A tyrosine on a short helix near the target's N-terminus marks this binding site, alongside a neighbouring surface of β-strands. The target is a cyclic nucleotide-binding domain-containing protein from Eubacteriales, possibly just one domain of it, and the binder is a nanobody.

Target sequence: MIELPSQLYALGKPKVFSKGTHIYHTQQAVTQCYYIISGIVKVYIDHRNGKRSALDFFNGGDWLGEISIFIHEDTIKENQVLEEVHCLEFDLNMLQEYCNSSSNISFYFATYMANKLLDRSYRMSEYMNYSLAEKLAQFIIRYEKNGIYSISHTDASEYLNVSYRHVLYIIKKFCDQGILKKEKHYRITDYTQLEEYVDCHGSSE

Starting nanobody: QVQLVESGGALVQPGGSLRLSCAASGFTSPRILIRWYRQAPGKEREWVAGMIIVLNNISYEDSVKGRFTISRDDARNTVYLQMNSLKPEDTAVYYCNVFSSGEYWGQGTQVTVSS

Nothing here is measured in a lab: every structure, and the verdict on every substitution, comes from computation. Residues are numbered sequentially along each chain, not by an antibody scheme.

At the outset, the nanobody's CDR1, CDR2 and framework W47 gather around that tyrosine, target Y9, while CDR3 lies against target P14, K15, V16, I37 and H86. Each variant is built on the current lead, initially the starting nanobody, and compared with it.

Q: What does R35F, in the nanobody's CDR1, do?

A: Predicted affinity decreases sharply. R35 hydrogen-bonds to the backbone of target Y9 and G12 and rests against P14, whereas the F35 variant cannot be placed on the target with confidence. A phenyl ring has no hydrogen-bond donors, so the likely cause is the loss of these polar anchors. R35 stays.

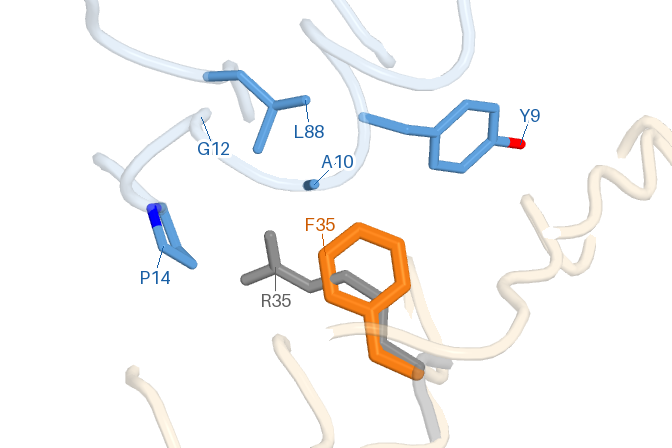
R35F overlaid on the earlier design's pose near target Y9, A10, G12 and P14, with the old side chain gray, the new one orange and target residues blue. Only one of the repeated predictions is pictured each time, with dashes for its possible hydrogen bonds; the text follows the consensus of the predictions, so the two can differ.

Q: How does N57Q, in CDR2, fare?

A: It outperforms the starting design in silico. N57 hydrogen-bonds to target Y9 through both side chain and backbone. Q57 keeps the backbone bond, but its side chain now lies against target E3 and bonds to the backbone of L4. Nanobody S59 gains contact with target S6, while I52 loses its backbone bond to Y9. The extra methylene seems to bring the amide within reach of the target's N-terminal segment. This variant becomes the current lead.

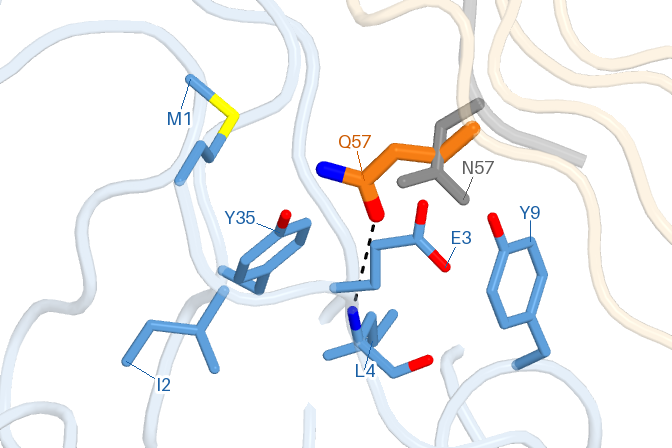
N57Q beside target E3, L4 and Y9.

Q: What follows from I52L, also in CDR2?

A: Predicted affinity is essentially unchanged. Both isomers sit against target Y9 and I37, and a neighbouring contact with I37 simply passes from nanobody V54 to L55. Either branching pattern apparently fits this hydrophobic spot. The current lead keeps I52.

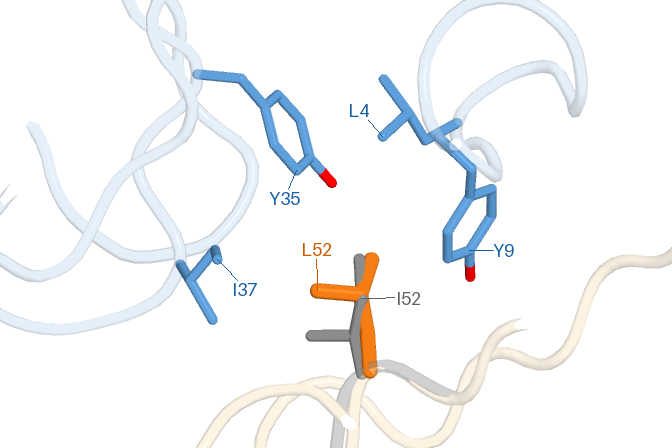
I52L with target L4, Y9, Y35 and I37.

Q: What is the effect of R31F in CDR1?

A: It is expected to enhance affinity. Neither the arginine nor the phenylalanine makes lasting contact with the target, so the contacts do not explain the gain. An influence on the shape of CDR1 is possible but unproven. F31 joins Q57 in the current lead.

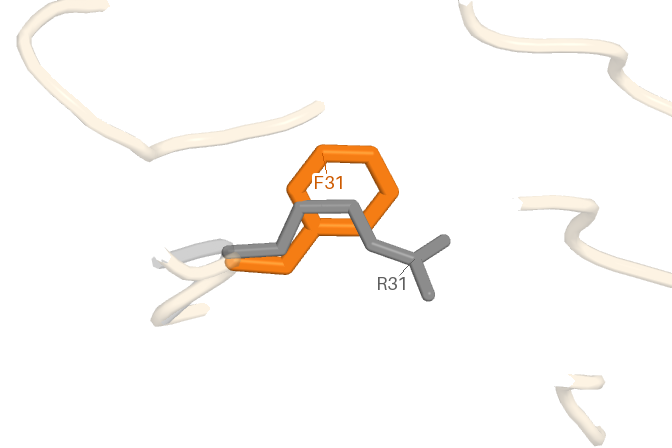
R31F, with no target residue near enough to be drawn.

Q: With F31 in place, what does I52L do?

A: Again, it performs on a par with the current lead in silico. L52 meets target Y9 and I37 just as isoleucine does, and nanobody L55 once more takes over from V54 against I37. The substitution at 31 does not appear to alter this position's tolerance, and I52 is retained.

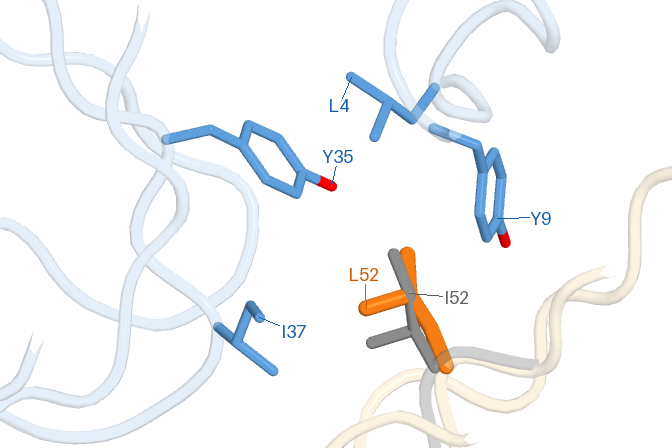
I52L in the F31 background, near target Y9, Y35 and I37.

Q: What happens with L33N in CDR1?

A: Predicted affinity holds steady. L33 touches target Y9 and L88; N33 gives up L88 but adds a hydrogen bond to Y9. Nanobody R35 and the backbone of M51 also form new bonds to that tyrosine, while Q57 loses its backbone bond to it and S59 its contact. The polar gains may roughly offset the losses. L33 is kept.

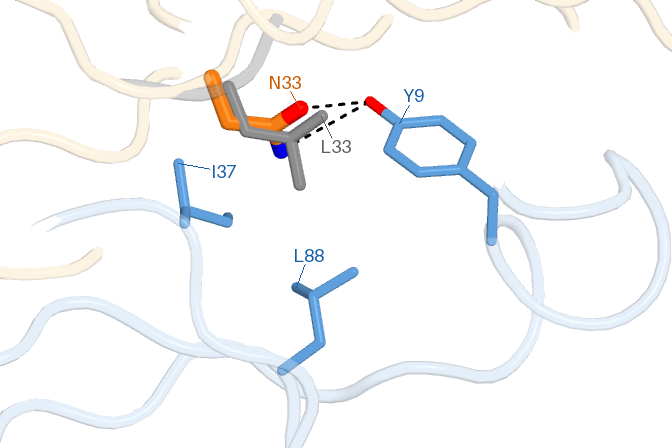
L33N next to target Y9, I37 and L88.

Q: How does S59M, in CDR2, compare?

A: It underperforms by a wide margin in silico. Methionine touches the same target residues as serine, S6 and Y9, and nanobody R35 gains contact with Y9. However, Q57 loses its backbone bond to Y9, and F99 comes away from target I37. Probably the longer side chain finds too little room against the helix and shifts the nanobody. S59 remains.

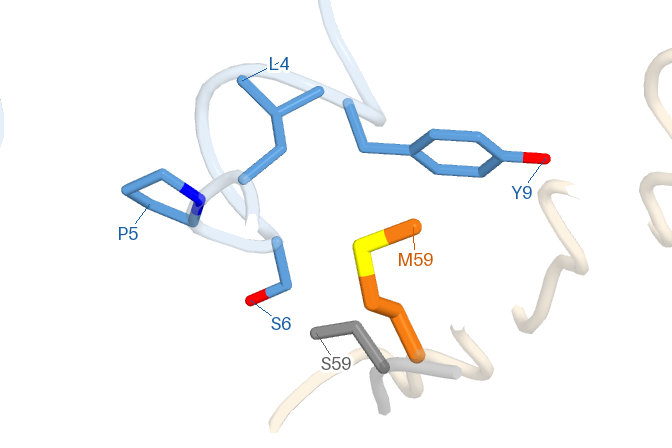
S59M beside target L4, P5, S6 and Y9.

Q: What comes of L55W in CDR2?

A: No appreciable change in affinity is expected. L55 lies against target M1, Y35 and G60, and the indole extends this to I37 and G61. Nanobody Q57 gains packing on Y9, but I52 and V54 both lose I37. The large ring seems to take over its neighbours' work, so a broader footprint brings no net benefit. The current lead keeps L55.

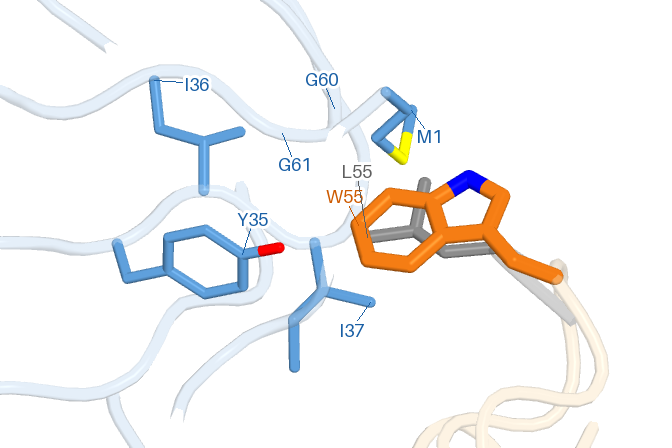
L55W among target M1, Y35, I37, G60 and G61.

Q: What does F99W do in CDR3?

A: Predicted affinity decreases. F99 covers target P14, K15, V16, I37 and H86, and tryptophan reaches all of these plus C87. Nanobody Q57 also gains a hydrogen bond to target Y35. Yet S100 loses its backbone bond to H86, and L33 parts from Y9 and L88. The bigger ring may fit only by displacing nearby parts of the nanobody. F99 stays.

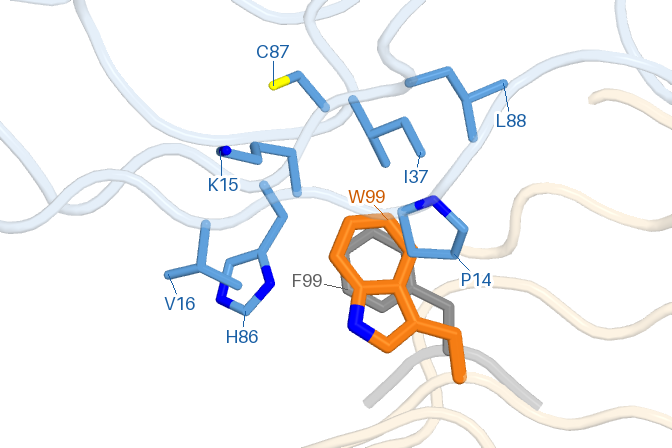
F99W against target P14, K15, V16, I37, H86 and C87.

Q: And F99M, at the same position?

A: This substitution is expected to reduce affinity. Methionine retains target P14, K15 and H86 but misses V16 and I37. Taken with the tryptophan result, this suggests that the patch suits the size and flat shape of a phenyl ring, which a slim, flexible chain cannot reproduce. The current lead is unchanged.

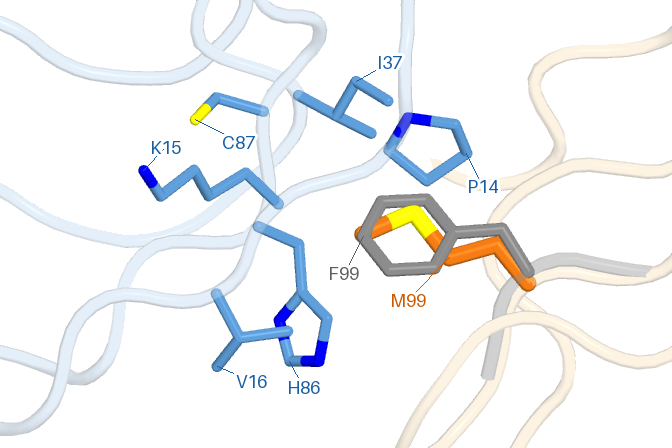
F99M with target P14, K15, V16, I37 and H86.

Q: What is the result of G50R in CDR2?

A: The variant underperforms severely in silico. G50 only grazes target Y9, and with arginine there the prediction settles on no reliable binding arrangement. Glycine's contribution may be the space it leaves: a long, charged side chain would plausibly crowd the target helix or the nanobody residues around it. G50 is retained.

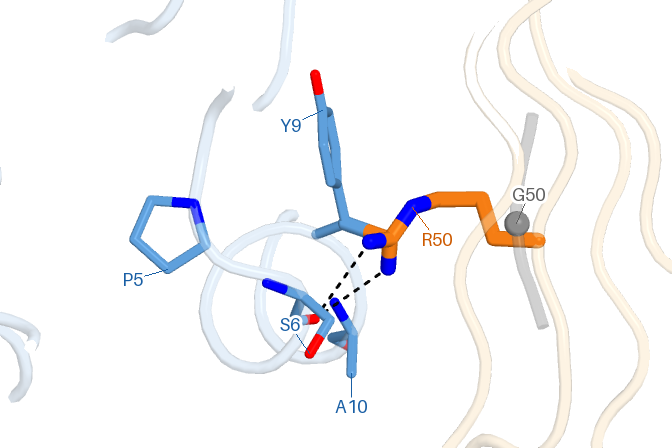
G50R near target P5, S6, Y9 and A10.

Q: How does Q57W, in CDR2, perform?

A: A large drop in affinity is predicted. Tryptophan spreads over target M1, I2, E3 and L4, but the hydrogen bonds from position 57 to L4 and Y9 disappear. Nanobody I52 also loses target I37, and L55 loses Y35 and G60. Since glutamine beats both asparagine and tryptophan in silico, the position seems to need a slender polar group with enough reach. Q57 stays.

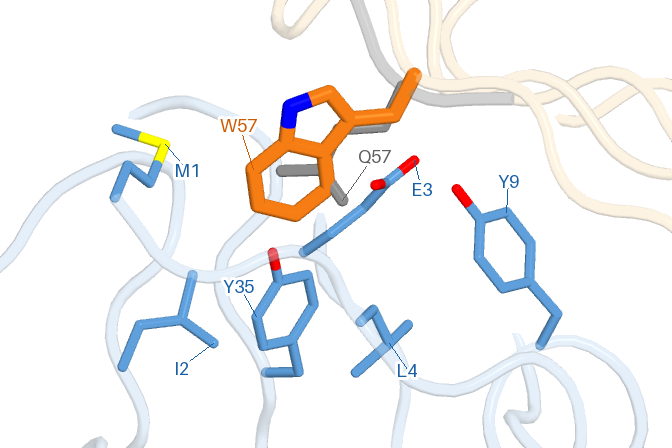
Q57W alongside target M1, I2, E3, L4 and Y9.

Q: What about I58A, also in CDR2?

A: It is expected to reduce affinity greatly. I58 merely brushes target Y9, and alanine has no persistent contact. The larger changes are elsewhere: nanobody I52 and V54 lose target I37, and L55 loses M1. The β-branched isoleucine may therefore brace CDR2 in the shape its contacting residues need. The current lead keeps I58.

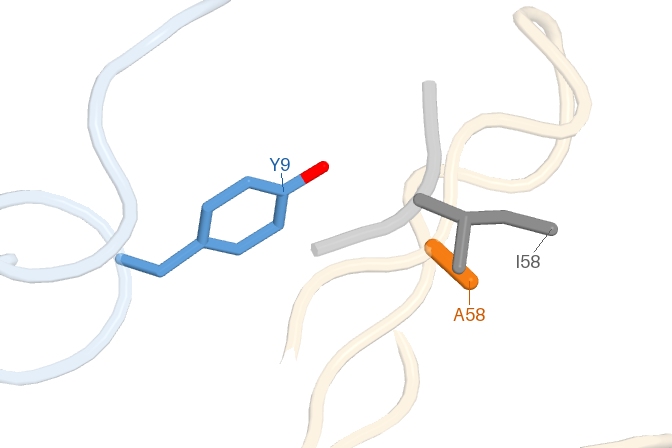
I58A near target Y9.

Q: Where does S101F, in CDR3, leave the design?

A: It underperforms the current lead in silico. Serine has only a glancing contact with target V16, while phenylalanine settles against V16 and E84. Meanwhile, nanobody S100 loses its backbone hydrogen bond to target H86. As with F99W, added bulk in CDR3 coincides with losing this bond, which may be worth more than the new packing. S101 remains.

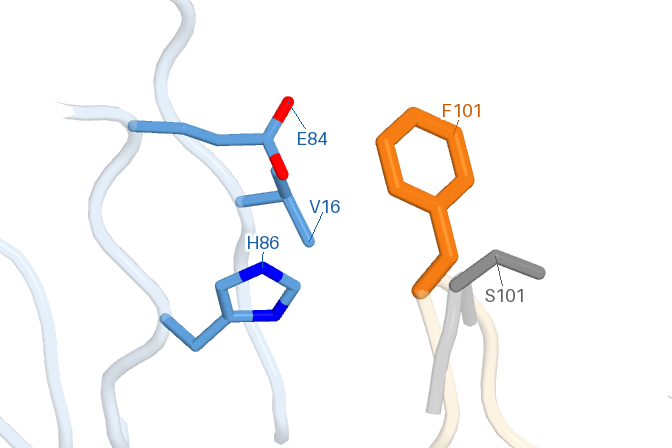
S101F with target V16, E84 and H86.

Q: What does L33Y do in CDR1?

A: Predicted affinity falls steeply. Tyrosine keeps leucine's contacts with target Y9 and L88 and adds P14, while nanobody R35 gains packing on Y9 and Q57 on L4. Against that, Q57 loses its backbone bond to Y9, S59 leaves Y9, and F99 leaves I37. Asparagine is tolerated here despite similar losses at Y9, so the ring's bulk and the disturbance of F99 are the likelier causes. L33 stays.

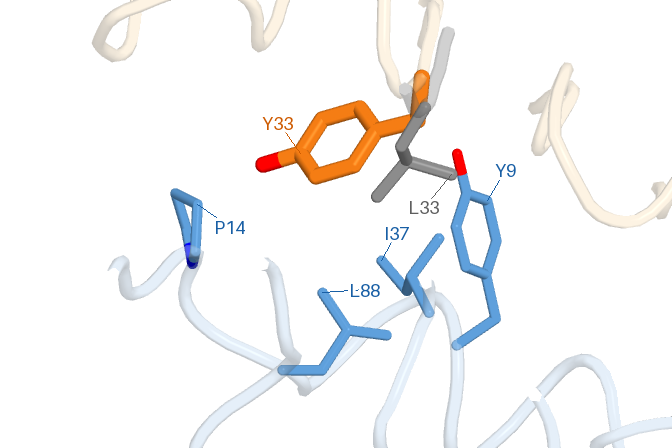
L33Y among target Y9, P14, I37 and L88.

Q: What is the effect of V54P in CDR2?

A: Predicted affinity increases. Valine touches target I37, and proline preserves that contact while adding S38. Because its ring restricts the backbone, proline may also hold the loop in a shape that suits this strand. P54 is carried into the current lead, with F31 and Q57.

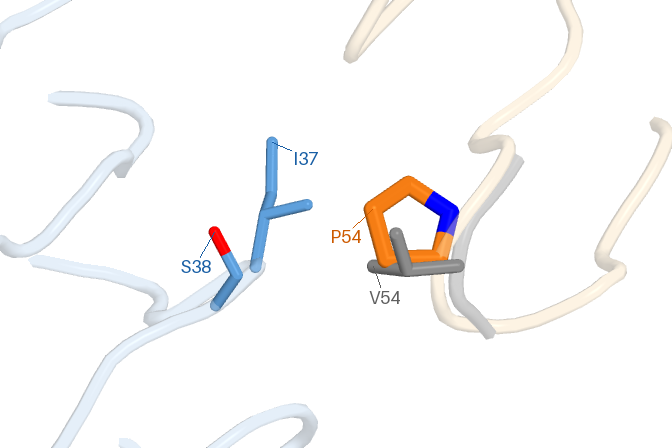
V54P against target I37 and S38.

Q: How does I52F, in CDR2, fare?

A: It underperforms markedly in silico. Phenylalanine keeps target Y9 and I37 and reaches Y35. Nanobody R35 gains a bond to the backbone of target A10, and Q57 and S59 form new interactions with Y9. However, framework W47 loses S6 and Y9, and P54 loses I37. Given that leucine is tolerated, the larger ring probably acts as a wedge that shifts the nanobody on the helix. I52 is kept.

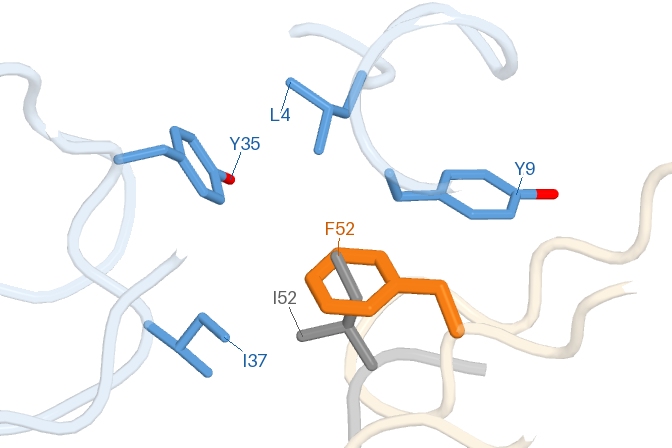
I52F with target L4, Y9, Y35 and I37.

The best design overall combines R31F, V54P and N57Q. It far outperforms the starting nanobody in silico, and its interface is predicted with confidence.

Final nanobody: QVQLVESGGALVQPGGSLRLSCAASGFTSPFILIRWYRQAPGKEREWVAGMIIPLNQISYEDSVKGRFTISRDDARNTVYLQMNSLKPEDTAVYYCNVFSSGEYWGQGTQVTVSS

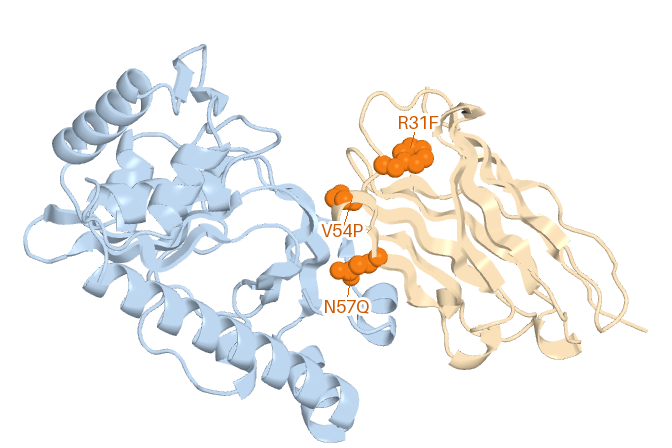
The whole final complex, with the target pale blue, the nanobody pale orange and the side chains that differ from the start as orange spheres.

The predictions favor a binder that surrounds target Y9 without crowding it. Nanobody R35 supplies hydrogen bonds to the backbone of Y9 and G12, and W47 lies along the helix. Medium aliphatic side chains suit positions 33 and 52, although asparagine at 33 and leucine at 52 do about as well. Glycine at 50 and serine at 59 appear to leave necessary room.

On the target's strands, the predictions favor phenylalanine at nanobody position 99, with the S100 backbone bonded to H86, and compact hydrophobic residues I32 and P54 against I37. At the target's N-terminal segment, they favor glutamine at 57 to reach the L4 backbone, with leucine or tryptophan at 55 against M1. I58 and F31 are also preferred, despite little or no direct contact.

The substitutions to avoid are those that remove the arginine at 35, trim I58, swap F99 for a larger ring or a flexible chain, or add bulk at 33, 50, 52, 57, 59 or 101. On this target, a larger side chain often touches more residues yet is predicted to bind less well, apparently because it disturbs contacts its neighbours already make.